# Reshaping a nanobody against Chlorovirus mRNA 5'-phosphatase

The surface that this nanobody covered on Chlorovirus mRNA 5'-phosphatase was made of two helical stretches and their adjoining loops, far apart in sequence but neighbours in the fold. It mixed leucines and phenylalanines with charged side chains, most of them acidic.

The target sequence was: MEGQLKNLLLNNDFRKVELEFRIGEMDGNRFVSSLRKVVWNQMKGKMKEAPEEQTIIDKYVGNGNKGVSTRFVATLDGNEFWEQKKKIDNTTVPSGKFAMRTSLTLEEKSTAPPPGTPIITSNSQFTMQRKKARTSYRMGPWRVDFTRVEQIPDNSDTEETYEVEVELVDVGIFFEKEIEQVLHEGKKIVDMLVSDITY

The starting nanobody was: EVQLLESGGGLVQPGGSLRLSCAASGFTFSKAGMSWVRQAPGKGPEWVSGINYNGNSTYYAASVKGRFTISRDNSKNTLYLQMNSLRAEDTAVYYCARIDPTTTDLNKWPRGQGTLVTVSS

Folding the sequences together gives this model.
Amino acid sequence: MEGQLKNLLLNNDFRKVELEFRIGEMDGNRFVSSLRKVVWNQMKGKMKEAPEEQTIIDKYVGNGNKGVSTRFVATLDGNEFWEQKKKIDNTTVPSGKFAMRTSLTLEEKSTAPPPGTPIITSNSQFTMQRKKARTSYRMGPWRVDFTRVEQIPDNSDTEETYEVEVELVDVGIFFEKEIEQVLHEGKKIVDMLVSDITY
Amino acid sequence: EVQLLESGGGLVQPGGSLRLSCAASGFTFSKAGMSWVRQAPGKGPEWVSGINYNGNSTYYAASVKGRFTISRDNSKNTLYLQMNSLRAEDTAVYYCARIDPTTTDLNKWPRGQGTLVTVSS
Repeated sequence: MEGQLKNLLLNNDFRKVELEFRIGEMDGNRFVSSLRKVVWNQMKGKMKEAPEEQTIIDKYVGNGNKGVSTRFVATLDGNEFWEQKKKIDNTTVPSGKFAMRTSLTLEEKSTAPPPGTPIITSNSQFTMQRKKARTSYRMGPWRVDFTRVEQIPDNSDTEETYEVEVELVDVGIFFEKEIEQVLHEGKKIVDMLVSDITY
Repeated sequence: EVQLLESGGGLVQPGGSLRLSCAASGFTFSKAGMSWVRQAPGKGPEWVSGINYNGNSTYYAASVKGRFTISRDNSKNTLYLQMNSLRAEDTAVYYCARIDPTTTDLNKWPRGQGTLVTVSS
């Protein structure tokens, strides 16, 4: 993870690099990012920082490239943009009763559809839509996101999923701290969230 | 109170070299990330290069990688940019900037008045 993050920062505009931890469970050898609502609420209840609420709608399009996602993003406060994410690396490790997935992606935002995006003439041409109710907590250069998600079309039998993410938002911190320190700080937030959870 | 003073710009022919310097004061230089940002006439700011607080990690925009070298001397509070194999598209005002880790908006990073580099035959 450290070596791949360093290479990503060396070979790209650092402002496009996304570092994120997700808390989930293992289903066999598959990482599942949805948590039971009672667990999600217990983790959320540990946050001491002031919350920020947001409603987000993501509409996904097919682009034929494995490991690349393209979506149209709209927020309730009126922001709209296109976003393309390229998956660079994922590492999943145990964390208490849970699993922690560390994700490295390259992210590009634009006001116009990225090159290769199909022409969209109706809502039915999106492959998936996710409606998100997000509560965010700022912890220094990190943001902890608690997200309730309604997915359309539903690829499971559940109406909603509950996600917890720890994202590095102040990416310039790599100019002031070693990569190892930054990764350790993010892991400490995850360790706090997963500790002493009961069902 | 952040003060950054760039120098070393000038007129140079294509293929030539220049070395820019930046004198820093008003903050703890050895704890700050530093950057060069350039602005060509009629264009927005472009990130060129960055260097971490102790100089162990250097970063470059694709357009300058392999031609430009960023360095720092923390004992002299000085940032440098060695520019080699200069091209007409490198013509711009070059700014020394302190990286603000809380924003990616280049206009919000403290910077100096800049030094002009003109690459023309």

Residues were numbered sequentially along each chain, not by an antibody scheme. Every verdict on binding came from a calculation on a predicted interface, so neither structures nor outcomes were measured.

On the target, one stretch ran from Leu9 to Arg15 and the other from Asp170 to Glu178. The nanobody met them with its CDR2 and CDR3 loops and part of its framework. Each mutant was compared with the best design so far, the reference, which at first was the starting nanobody.

1. In our computational screen, swapping Tyr53 to Lys in CDR2 was predicted to weaken binding. The tyrosine had rested against the target's Glu176 and hydrogen-bonded to its Glu178. Lysine kept only the backbone-to-backbone hydrogen bond with target Phe175, and the binder's Asn54 lost its own bond to Glu178. A positive charge near two glutamates apparently did not repay those losses.

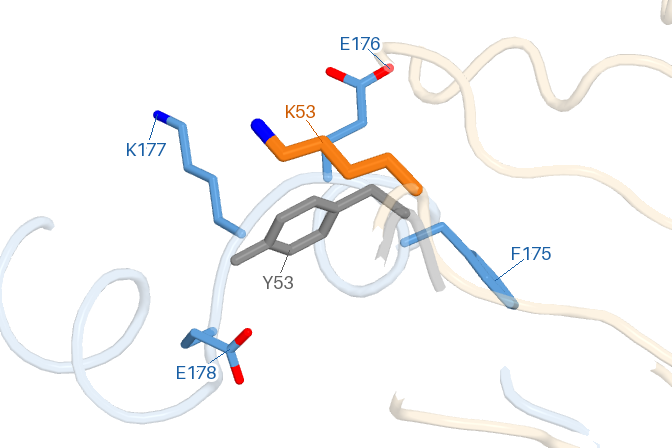
Tyr53 to Lys near target Phe175, Glu176 and Glu178, with the old side chain in gray, the new one in orange and target residues in blue. Here and below, any dashes link polar atoms that lie close in one sampled model; the text follows the consensus of the predictions, so the two can differ.

2. The Ile51 to Trp mutant, also in CDR2, was expected to bind far less avidly than the reference. Isoleucine had only grazed the target's Phe175, yet with tryptophan the nanobody could not be placed reliably. This position usually points into a nanobody's core, so the large ring may have distorted the loop.

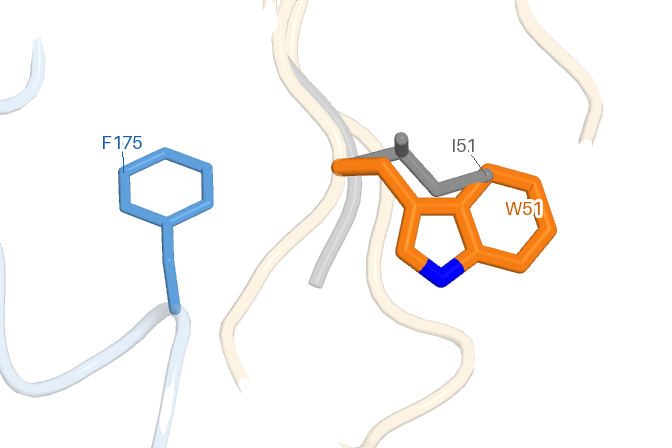
Ile51 to Trp, laid onto the earlier design's pose, beside target Phe175.

3. Next came Ile51 to Arg, and modelled binding dropped steeply. The light touch on target Phe175 gave way to an uncertain complex. A long, charged side chain was presumably a poor substitute for a compact hydrophobic one.

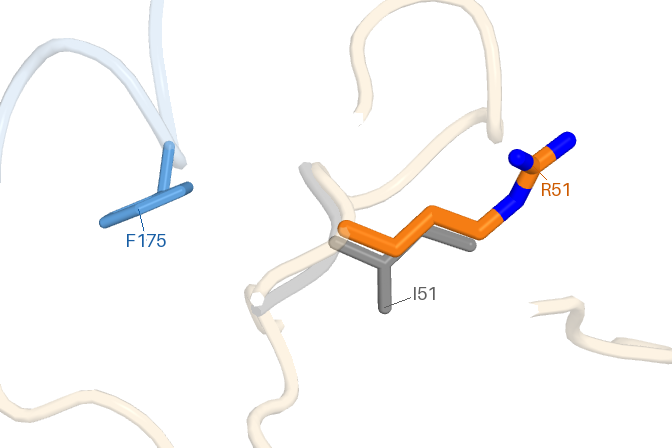
Ile51 to Arg beside target Phe175.

4. Asn52 to His in CDR2: a better predicted binder, and the new reference. Asparagine had leaned on the target's Phe175. Histidine kept that contact, reached target Lys177 and hydrogen-bonded to its backbone, as suits a ring that is both flat and polar. This seemed to outweigh two losses, the bond from binder Tyr53 to target Glu178 and the contact of binder Pro101 with target Ile173.

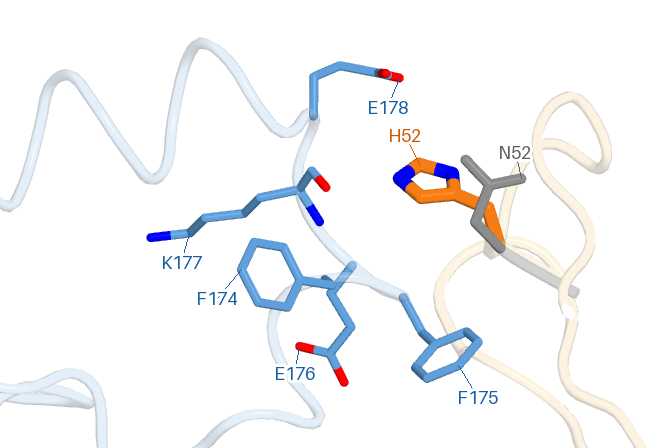
Asn52 to His with target Phe175, Glu176, Lys177 and Glu178.

5. The Gly50 to Tyr mutant, by prediction, bound far less strongly. This CDR2 glycine had lain just within reach of the target's Phe175, and with tyrosine no dependable arrangement emerged. The absence of a side chain may have been what left room for the target's ring.

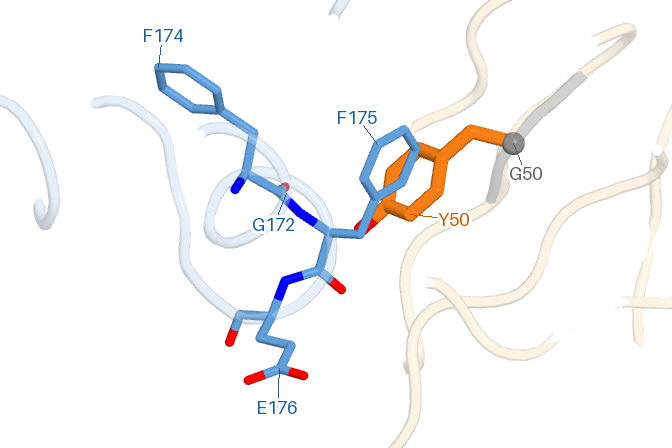
Gly50 to Tyr, laid onto the earlier design's pose, near target Gly172, Phe174, Phe175 and Glu176.

6. With Ile51 changed to Phe, computed binding was far worse. Isoleucine's marginal contact with target Phe175 was replaced by nothing that could be trusted. Since phenylalanine is also hydrophobic, greasiness alone seemed insufficient here, and size or shape probably mattered.

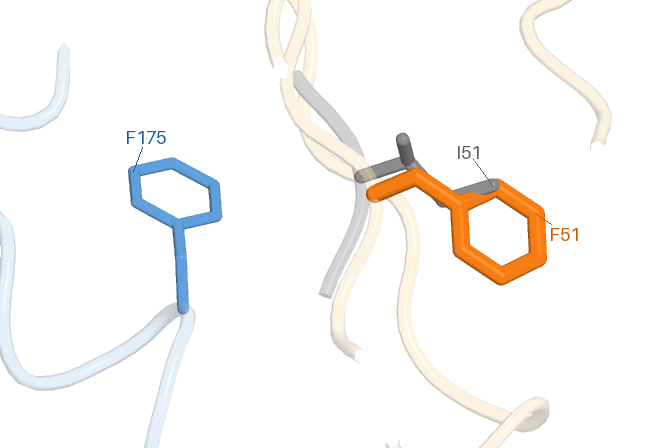
Ile51 to Phe beside target Phe175.

7. In the screen, Tyr59 to Met in CDR2, with Thr102 to Asn in CDR3, was predicted to weaken binding greatly. The tyrosine had bridged both target stretches through Leu9, Leu10 and Phe175, while the threonine had sat against target Asp170. The mutant found no convincing position. Losing the broad aromatic bridge was a plausible cause, but neither swap was tested alone.

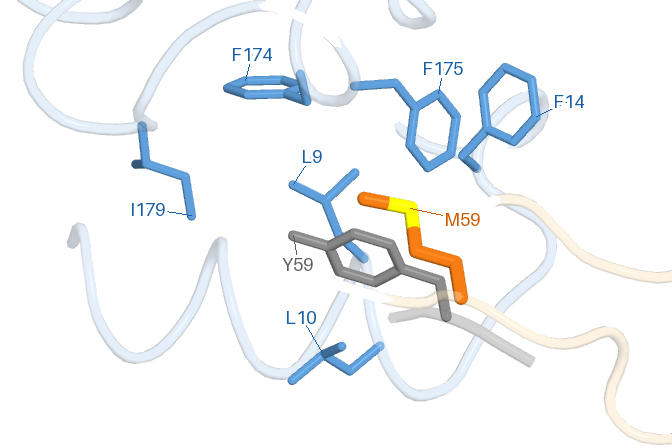
Tyr59 to Met among target Leu9, Leu10, Phe14 and Phe175.

8. The mutant carrying Thr58 to Lys in CDR2 and Thr102 to Ser was expected to bind more avidly, and both swaps joined His52 in the reference. Position 58 brushed target Leu10 before and after. Serine touched target Asp170 more lightly than threonine had, and the binder's Pro101 regained target Ile173. These small shifts did not clearly explain the gain or assign it to either swap.

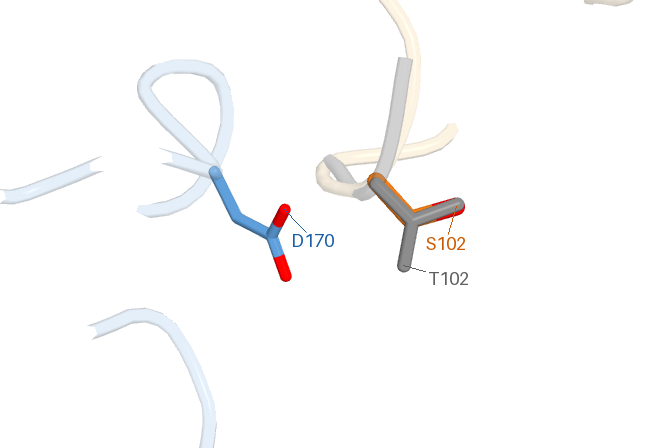
Thr102 to Ser beside target Asp170.

9. Tyr53 to Gly was tried with Leu106 to Tyr in CDR3, and modelled binding fell sharply. Tyr53 had held the backbone of target Phe175 and lain against Glu176, while Leu106 had rested on target Arg15. No reliable complex remained. Glycine may have loosened CDR2, or the new ring may have crowded the arginine.

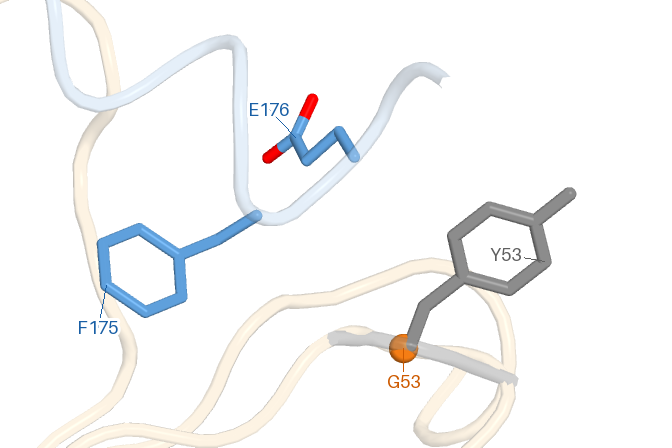
Tyr53 to Gly near target Phe175 and Glu176.

10. Tyr53 to Gly with Pro101 to Tyr in CDR3: a far worse predicted binder. Proline had fitted against the target's Gly172, Ile173 and Glu176, so both swaps removed side chains touching that glutamate. The mutant's placement was uncertain, perhaps because two loops became more flexible at once.

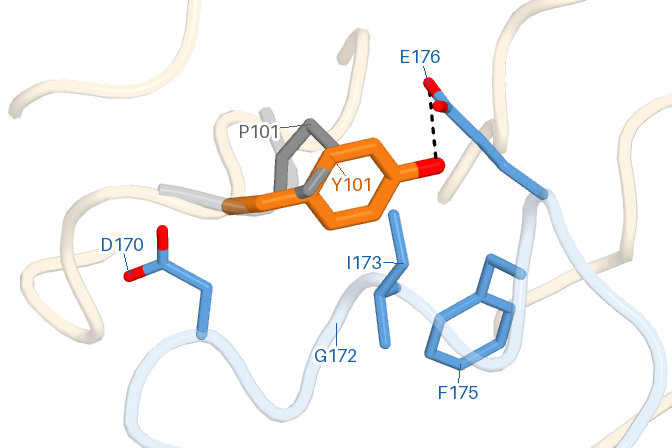
Pro101 to Tyr near target Asp170, Gly172, Ile173 and Glu176.

11. The mutant with His52 to Asn and, in CDR3, Asp100 to Glu probably bound about as strongly, going by the prediction, and the reference stood. Asparagine kept target Phe175 but gave up Lys177, while position 100 had no lasting target contact in either form. The binder's Tyr53 picked up target Lys177 and recovered its bond to Glu178, which may have compensated.

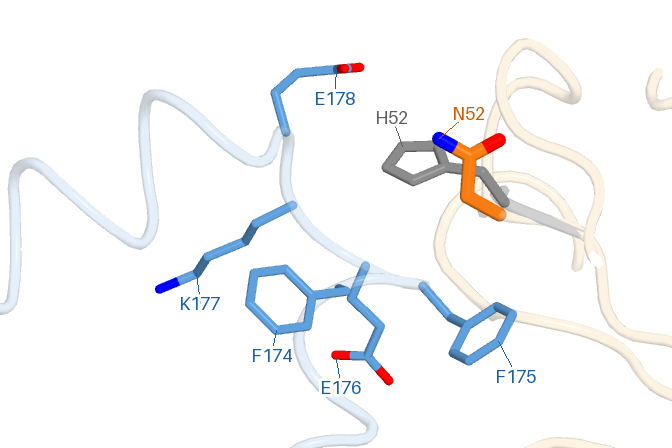
His52 to Asn with target Phe175, Lys177 and Glu178.

12. Under Gly33 to Val in CDR1 and Ile51 to Phe, computed binding was far worse. The glycine had skimmed target Phe175 and Glu176, the isoleucine only Phe175, and the mutant could not be positioned with confidence. Phe51 had already been very damaging alone, so this said little about valine.

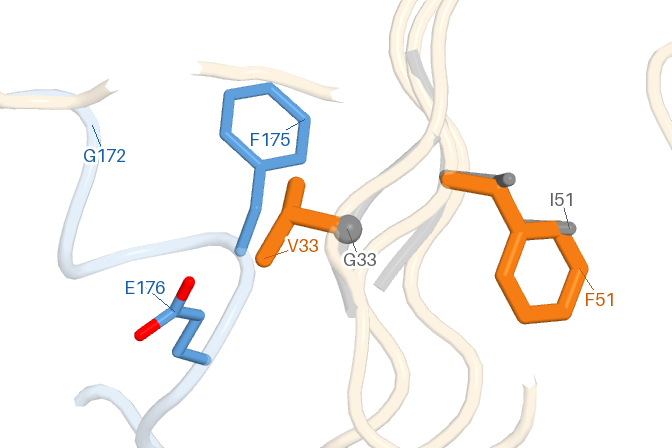
Gly33 to Val and Ile51 to Phe, laid onto the earlier design's pose, near target Gly172, Phe175 and Glu176.

13. In our screen, Pro101 to His was predicted to weaken binding. Histidine hydrogen-bonded to target Asp170 and Glu176, and the backbone of binder Gly33 also bonded to Glu176. But the contact with target Gly172 vanished, as did the bond from binder Asn54 to target Glu178. Proline's rigid, close fit was seemingly worth more than new polar bonds, which must compete with water.

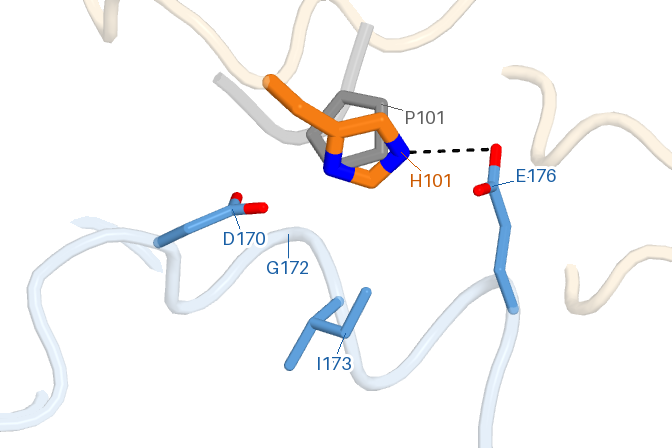
Pro101 to His with target Asp170, Gly172, Ile173 and Glu176.

14. The Tyr53 to Lys mutant, made from the current reference, was expected to bind more avidly, and the swap was carried forward. Lysine preserved the backbone bond to target Phe175 and the contact with Glu176, and added a hydrogen bond to that glutamate's backbone. The binder's Asn56 gained a bond to target Glu178. The swap that had hurt in the first mutant now had His52, Lys58 and Ser102 for company. In this setting the tyrosine had already lost its Glu178 bond, so replacing it may have cost less.

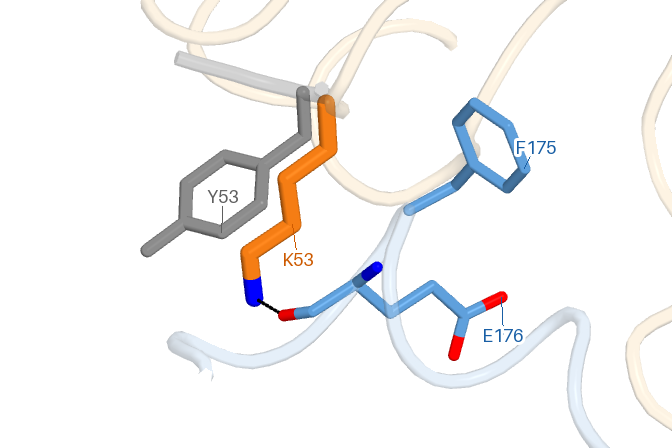
Tyr53 to Lys beside target Phe175 and Glu176.

15. Gly50 to Pro was tried with Ser102 to Gly, and modelled binding dropped a long way. Proline pressed on target Phe175 where glycine had hardly reached it, and position 102 still only grazed target Asp170. Binder His52 gained contact with target Lys177, but binder Asn56 lost its Glu178 bond. The contacts hardly explained so large a fall, though either swap could have disturbed the backbone.

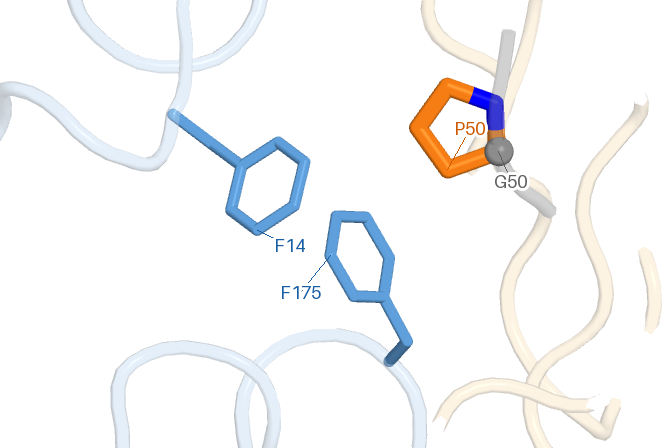
Gly50 to Pro near target Phe14 and Phe175.

16. Gly33 to Tyr: a far worse binder in the prediction. Where glycine had lightly met target Phe175 and Glu176, tyrosine left no credible complex. Coming alone, this swap suggested that there was little room for bulk at this point in CDR1.

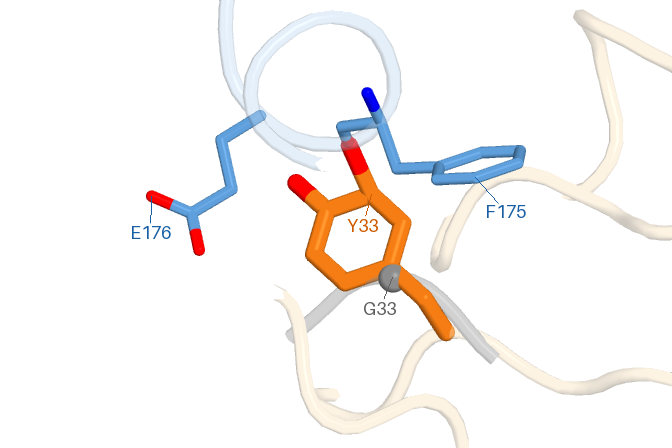
Gly33 to Tyr near target Phe175 and Glu176.

17. The mutant with Gly33 to Lys and, in CDR3, Thr104 to Ile bound far less strongly, as modelled. Threonine had lain against target Arg15, and the new contacts were too uncertain to read. Crowding at position 33 would fit the valine and tyrosine mutants too, but the isoleucine could have contributed.

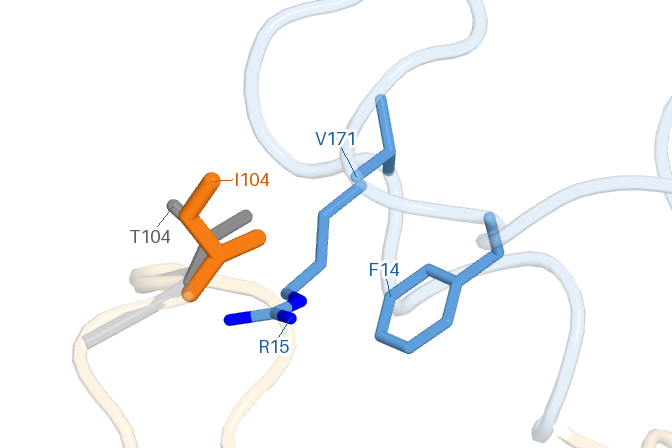
Thr104 to Ile, laid onto the earlier design's pose, near target Phe14, Arg15 and Val171.

18. Under Ile51 to Met and Tyr59 to Val, predicted binding was far worse. Methionine brushed target Phe175 as isoleucine had. Valine kept target Leu10 and Phe175 but no longer reached Leu9. The binder's Lys53 and Asn56 also lost their hydrogen bonds to target Glu176 and Glu178, respectively. A shortened hydrophobic bridge, a shifted CDR2 or both could have been responsible.

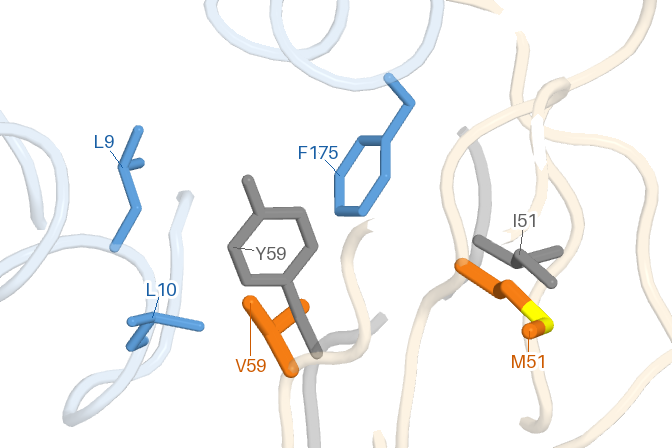
Tyr59 to Val and Ile51 to Met with target Leu9, Leu10 and Phe175.

The best design overall was mutant 14, which carried Asn52 to His, Tyr53 to Lys, Thr58 to Lys and Thr102 to Ser. It was predicted to bind far better than the starting nanobody, and its interface was modelled with confidence.

Its sequence was: EVQLLESGGGLVQPGGSLRLSCAASGFTFSKAGMSWVRQAPGKGPEWVSGIHKNGNSKYYAASVKGRFTISRDNSKNTLYLQMNSLRAEDTAVYYCARIDPSTTDLNKWPRGQGTLVTVSS

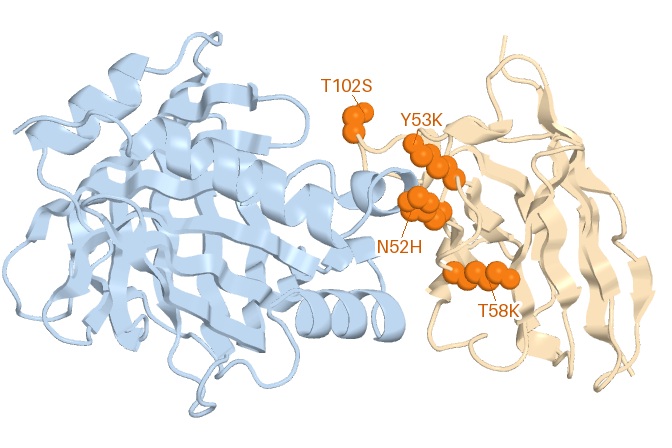
The whole final complex, with the target in pale blue, the binder in pale orange and the side chains that differ from the start as orange spheres.

What did this target want from a binder? The predictions favored a close fit around its Phe175, supplied by the binder's His52, Tyr59 and Ile99, with the aromatic Tyr59 extending to target Leu9 and Leu10. Along the acidic edge they favored polar partners: binder Lys53 bonded to the backbone of target Phe175 and Glu176, and binder Asn56 to target Glu178. That lysine helped only once the other retained swaps were present. Against target Gly172 and Ile173, they preferred the compact Pro101.

On the target's other stretch, the binder's Trp47 and Trp109 covered Phe14, its Thr104 and Leu106 met Arg15, and its Lys65 bonded to Asn11 and the Leu10 backbone. None of these binder residues was changed alone, so their individual worth stayed unknown.

The predictions went against bulk at the binder's Gly33 and Gly50, and against aromatic or long, charged replacements for Ile51, even though all three scarcely touched the target. They also went against both double mutants that removed Tyr59. They favored keeping that snug centre intact and adjusting the polar residues around it.